Designing a minibinder for a Bdellovibrio host attachment protein

How can a small helical protein fit a surface that mixes positive and negative charges, nonpolar side chains and exposed backbone? Burying a polar group costs it the company of water, so a binder must offer something in return. This site on a host attachment protein from Bdellovibrio poses that problem across helices, loops and a strand. Every structure and binding outcome here is computed rather than measured.

Target sequence: MKTWIVVVNRVEAKVFESDGRGHKGDVKFIEKLENPRGRLKSQDINADKPGFSPGVAGHGGTKEKAQSPTDRVSQMFAKRVSDYLEEARHANSFDEVVLIAAPQFLGRMRSMFSGPLKEVVSMEIPKDLGPAVTGPDLRDRLWPAPEVRHEL

Starting binder: SIPKYLKDFREQRNNSSIQFFMLAEQHPLADETKANFEKLMDEMKEAGKNLTPEKAEEQKRYYKRKWNAFMDKVYEEVARLEAERKAAAQ

Backbone model:
């Protein structure tokens, strides 16, 4: 069983792979998707997109008109992550996926996910773990070692 | 010890519970939302008591879909609460 672990925020998504052996397995970094526009301030985003108009409605409902430029950039990145995971699912790259992100970003990703993709999400952790997270850290958080002879 | 199909079903319920509680710590979810969570957790607990190997995959999918539908509504509530908090602070 291959489990993918996606740690995502508005500026990057880090993808890790586990063989599903819990604390005995290895968790390896395999890919990073970058969103440099996620670092921009609202004024910089508007200058970067000439002709921005709040009157464009219907891209996900009427509430999209009130969306801030930074929210739009985050929504577009959530779409890229969704498309990446959907392609990987079709390629049988994983059997299940764990999502780790701040609550607002998790909500955005879920709104983009297909039904089949949602069904293979085995766990969602609504927490921003930050950029320094490593495979061993994730293994220890998701599958902590049971009480055993740890002086070995 | 515990058959794999039953362990997997119980882990599904536990993972769902952890996700909800972490959100509830961060957001003042409505009492109705919390009550609906408790109902769904009770339904899954009862389903586990009568779970058989033949029905296990069907029950896992059924409750996965119910849980996802519930959580979609929870995330809509979280988004609304965040928007309200942001507007009130500014």
């Amino acid at each position: 069983m291959k489990t993918w672990i996606v740690v995502v925020n508005r500026v990057e998504a880090k993808v890790f792979e586990s063989d599903g052996r819990g604390h005995k397995g290895d968790v390896k970094f395999i890919e990073k998707l970058e969103n440099p526009r996620g670092r921009l301030k609202s004024q910089d985003i508007n200058a970067d997109k000439p002709g921005f108009s709040p009157g464009v409605a219907g891209h996900g409902g009427t509430k999209e008109k009130a969306q801030s430029p930074t929210d739009r950039v985050s929504q577009m990145f959530a779409k890229r992550v969704s498309d990446y995971l959907e392609e990987a699912r079709h390629a049988n790259s994983f059997d299940e996926v764990v999502l780790i992100a701040a609550p607002q970003f998790l909500g955005r990703m879920r709104s983009m996910f297909s039904g089949p993709l949602k069904e293979v999400v085995s766990m969602e952790i609504p927490k921003d773990l930050g950029p320094a997270v490593t495979g061993p850290d994730l293994r220890d958080r998701l599958w902590p070692a049971p009480e055993v002879r740890h002086e070995l | 010890s515990i058959p794999k199909y039953l362990k997997d079903f119980r882990e599904q319920r536990n993972n769902s519970s952890i996700q909800f509680f972490m959100l509830a710590e961060q957001h003042p979810l409505a009492d109705e939302t919390k009550a609906n969570f408790e109902k769904l957790m009770d339904e899954m607990k009862e389903a586990g008591k009568n779970l058989t190997p033949e029905k296990a995959e069907e029950q896992k999918r059924y409750y996965k879909r119910k849980w996802n539908a519930f959580m979609d509504k929870v995330y809509e509530e979280v988004a609304r609460l965040e928007a309200e908090r942001k507007a009130a602070a500014q």

The binder faces the target with its first and third helices. Each mutant makes one edit to the running best, initially the starting binder, and is compared with it.

What happens when p.Asp72Ser replaces a carboxylate on the binder's third helix with a hydroxyl?

Result: The edit is predicted to be very harmful. Asp72 forms salt bridges with target Arg110 and Lys118, which a short, neutral serine probably cannot replace. The mutant has no reliably modelled placement.

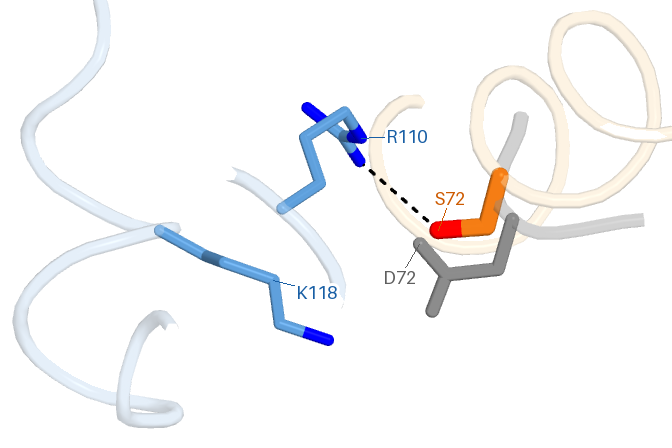
The p.Asp72Ser edit, with the old side chain gray, the new one orange, and target Arg110 and Lys118 blue. Each close-up shows one of several predicted models, with close polar atoms joined by dashes; the text goes by what most predictions agree on, which may be fewer bonds.

How does p.Asp72Gly, which removes that side chain altogether, compare?

Result: It is computed to be strongly unfavorable, and again the binding position is uncertain. Glycine can loosen a helix, but the shared loss of negative charge is the simpler explanation for both mutants.

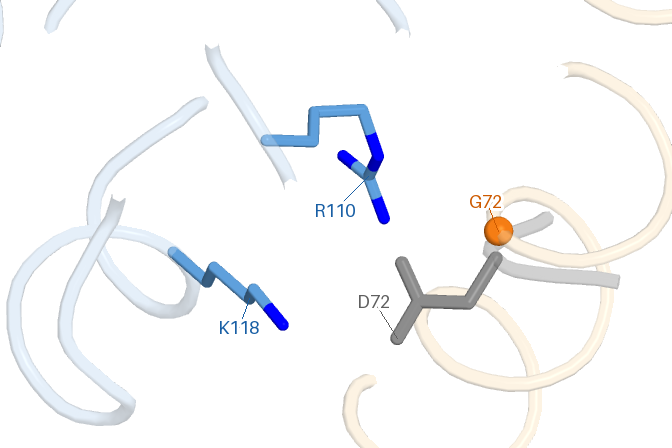
The p.Asp72Gly edit beside target Arg110 and Lys118.

What about p.Lys86Glu, a charge reversal near the end of the third helix?

Result: This is predicted to be helpful, and Glu86 joins the running best. Neither residue keeps a contact with the target. Elsewhere, binder His27 comes to rest against target Pro103 and binder Glu82 leaves target Gln104, changes that do not clearly explain the gain.

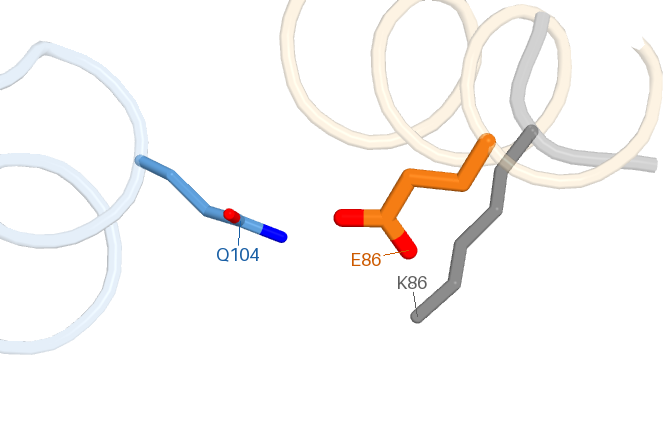
The p.Lys86Glu edit with target Gln104.

How does the third helix respond to the large aromatic side chain of p.Arg65Trp?

Result: The change is computed to be unfavorable. Arg65 lies against target Glu119 and forms a salt bridge with it, whereas tryptophan finds no lasting partner. The lost bridge need not be the cause, since the bulky indole may itself fit poorly.

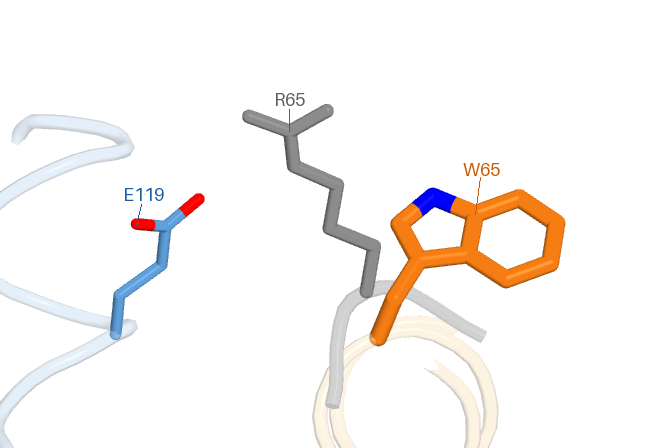
The p.Arg65Trp edit with target Glu119.

What follows when p.Met71Ala trims a long side chain on the same helix to a methyl group?

Result: The edit is predicted to be very helpful and is carried forward with Glu86. Both residues only graze target Arg110, while binder Gln26 gains packing against target Pro103. Alanine suits helices and may let the binder settle better, though its own contacts do not explain so large a gain.

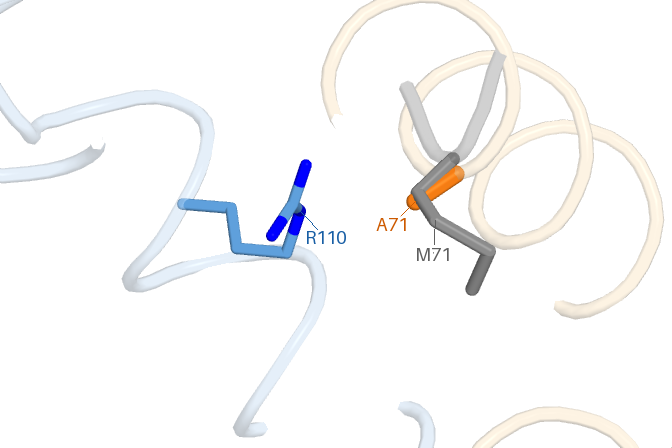
The p.Met71Ala edit beside target Arg110.

What does p.Lys64Gly do, earlier in the third helix?

Result: The mutant is computed to be strongly unfavorable. Lys64 rests against target Glu119 and hydrogen-bonds to the backbone of target Val121. Glycine does neither, and binder Gln26 also leaves target Pro103. The lysine's reach probably helps fasten this helix to the target loop.

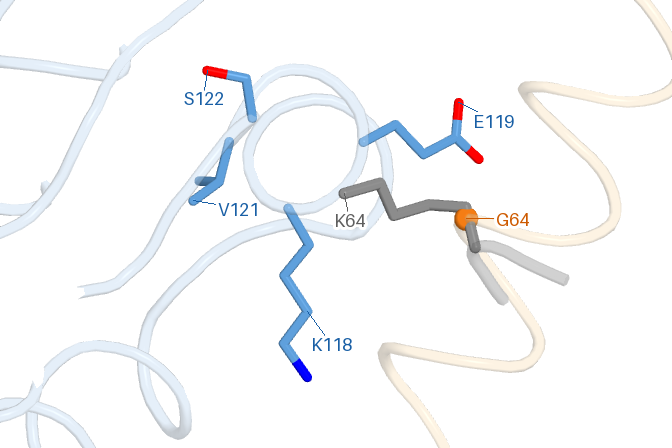
The p.Lys64Gly edit with target Lys118, Glu119, Val121 and Ser122.

How does p.Glu82Leu fare, exchanging charge for a hydrophobic side chain late in that helix?

Result: It is predicted to be very harmful. In the running best, Glu82 is again touching target Gln104, while leucine holds no contact. The binder shifts, separating its Met22 from target Lys127 and its Gln26 from target Pro103 and the Pro126 backbone. Glu82 may therefore help orient the whole binder.

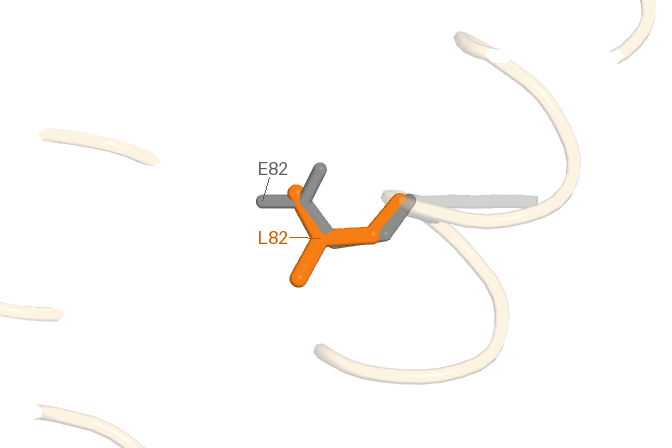
The p.Glu82Leu edit, with the old binder laid onto the new pose.

What if position 64 takes the opposite charge, through p.Lys64Glu?

Result: This is computed to be strongly unfavorable. The contacts with target Glu119 and Val121 disappear. Binder Asn15 loses its hydrogen bond to the target Ser122 backbone, and binder Arg65 and Asn68 lose their packing against target Glu119 and Lys118, respectively. Like glycine, glutamate lacks a side-chain donor for a backbone carbonyl, a likely common cause. Glu119 may also repel it.

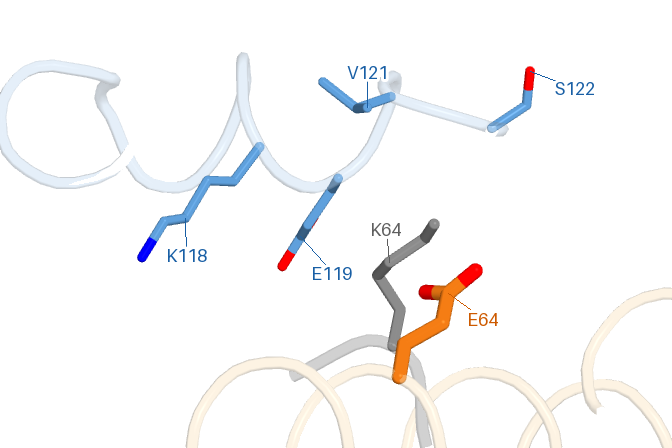
The p.Lys64Glu edit with target Lys118, Glu119, Val121 and Ser122.

What does the same reversal do on the second helix, as p.Lys45Glu?

Result: It is predicted to be harmless, without improving on the running best, so Lys45 stays. Neither side chain engages the target consistently, which probably explains the indifference.

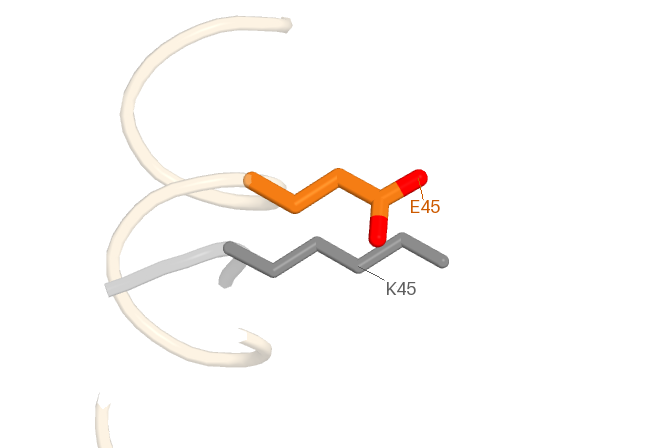
The p.Lys45Glu edit, with no target residue close enough to draw.

What comes of p.Asn68Tyr, which trades a small amide on the third helix for a phenol?

Result: The exchange is predicted to be very harmful. Asn68 hydrogen-bonds to target Arg110 through both backbone and side chain, and leans on target Lys118. Tyrosine instead lies against Arg110 and bonds to the target backbone at Lys118 and Val121. Binder Gln19 moves its bond from the side chain to the backbone of target Glu124 and meets target Met123, while binder Gln26 loses target Pro103 and Pro126. The new contacts apparently cannot repay the disruption.

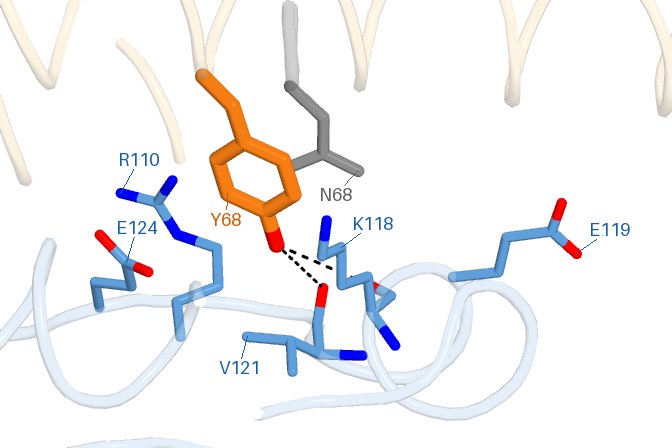
The p.Asn68Tyr edit among target Arg110, Lys118, Glu119, Val121 and Glu124.

How about p.Gln19Thr, which shortens a polar side chain on the first helix?

Result: The edit is computed to be favorable, so Thr19 joins Ala71 and Glu86 in the running best. Both residues nestle against target Glu124, but glutamine hydrogen-bonds to its side chain and threonine to its backbone. A short link to a fixed strand may cost less flexibility, outweighing the lost packing of binder Gln26 against target Pro103.

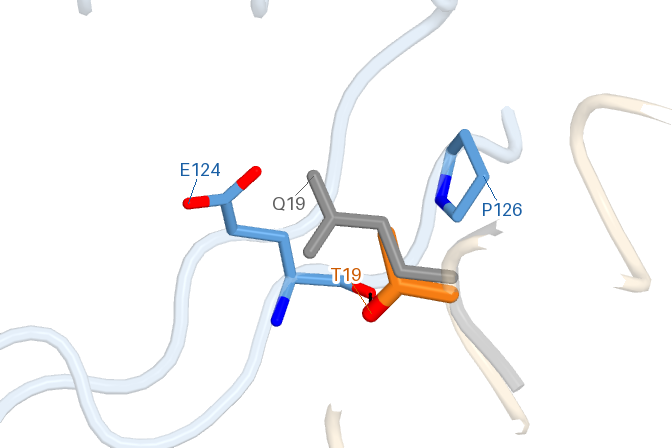
The p.Gln19Thr edit with target Glu124 and Pro126.

Back at position 65, what is the effect of p.Arg65Tyr?

Result: Tyrosine is predicted to be harmless but is not carried forward. It gives up both the packing and the salt bridge with target Glu119, suggesting that these are dispensable in the running best.

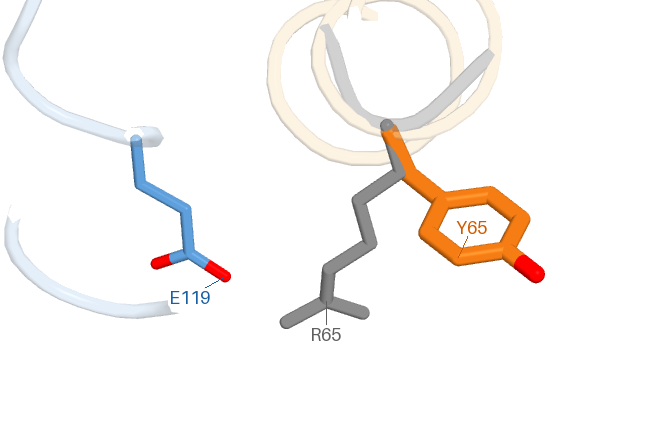
The p.Arg65Tyr edit with target Glu119.

What happens when p.Gln26Val puts a branched, nonpolar residue at the end of the first helix?

Result: The change is computed to be neutral, and Gln26 stays. Valine loses the hydrogen bond to the target Pro126 backbone and makes no lasting contact in its place, so that bond seems to contribute little.

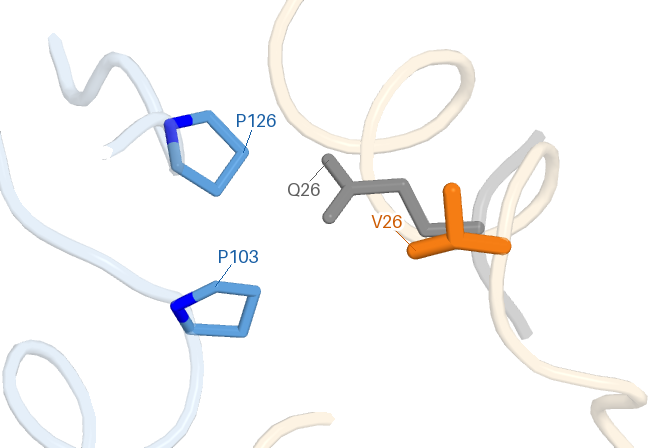
The p.Gln26Val edit with target Pro103 and Pro126.

How does p.Arg65Lys compare, swapping one positive side chain for another?

Result: It is predicted to be harmless, leaving the running best unchanged. Lysine keeps the salt bridge to target Glu119 without arginine's packing, which appears to matter little.

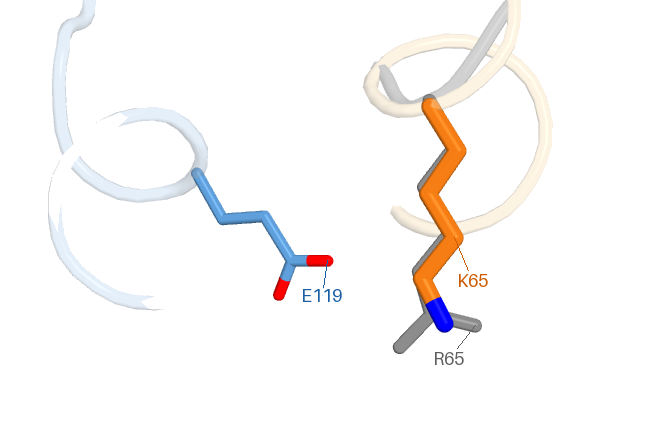
The p.Arg65Lys edit with target Glu119.

What does p.Ile18Leu do by moving a side-chain branch on the first helix?

Result: The computed effect is neutral, and Ile18 remains. Both isomers sit against target Met123, probably offering it similar hydrophobic surfaces.

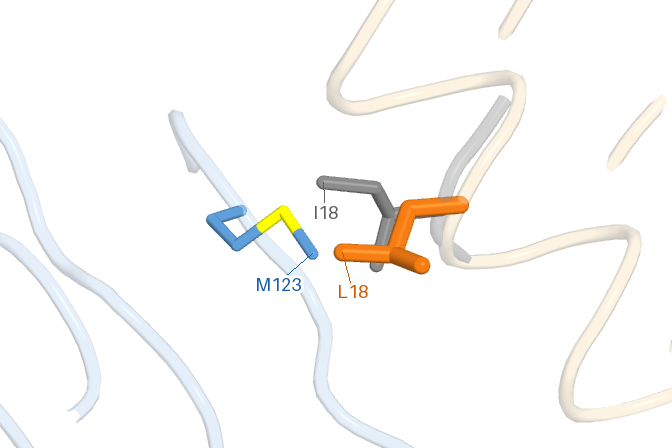
The p.Ile18Leu edit beside target Met123.

And what of p.Arg65Asn, which brings a short, uncharged amide?

Result: Asparagine is predicted to be harmless, and the running best keeps Arg65. The new residue only brushes target Glu119, but binder Arg61 forms a salt bridge there and may compensate.

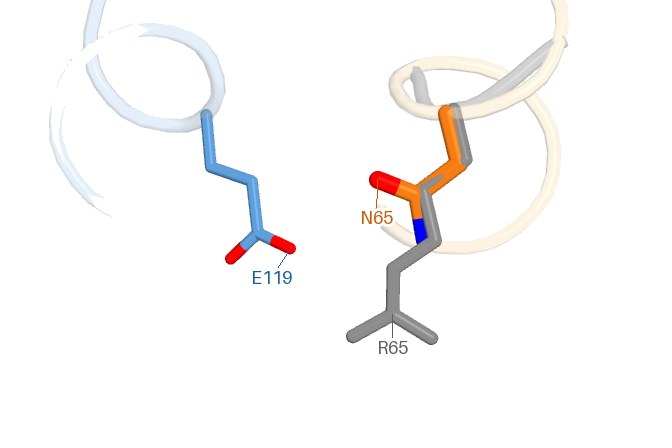
The p.Arg65Asn edit with target Glu119.

The best design of the series combines p.Gln19Thr, p.Met71Ala and p.Lys86Glu. It is computed to be far more favorable than the start, with a confidently modelled interface.

Final binder: SIPKYLKDFREQRNNSSITFFMLAEQHPLADETKANFEKLMDEMKEAGKNLTPEKAEEQKRYYKRKWNAFADKVYEEVARLEAEREAAAQ

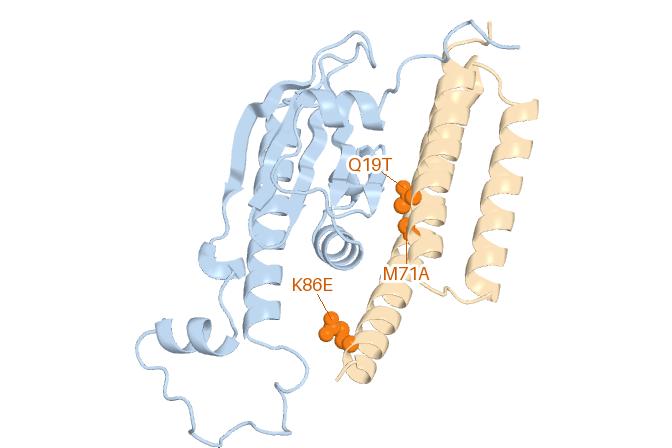
The whole final complex, with the target pale blue, the binder pale orange and side chains that differ from the start as orange spheres.

What, then, does this target want from a binder? On the third helix, the predictions favor a carboxylate at 72 for target Arg110 and Lys118, a compact amide at 68 for Arg110, and lysine at 64 to reach the target Val121 backbone. They prefer small alanine at 71 and glutamate at 82 and 86, for less evident reasons. On the first helix, they favor threonine at 19, bonded to the target Glu124 backbone, and accept either isoleucine or leucine at 18. Binder Asn15, Met22, Leu23, His27 and Tyr75 also line the modelled interface, although no mutant tests them.

Binder positions 26 and 45 tolerate the replacements tried, as does 65 apart from tryptophan, so a modelled bond is not always a necessary one. The predictions argue most strongly against stripping the charge from Asp72, removing or reversing that of Lys64, enlarging Asn68 to tyrosine, and putting leucine in place of Glu82.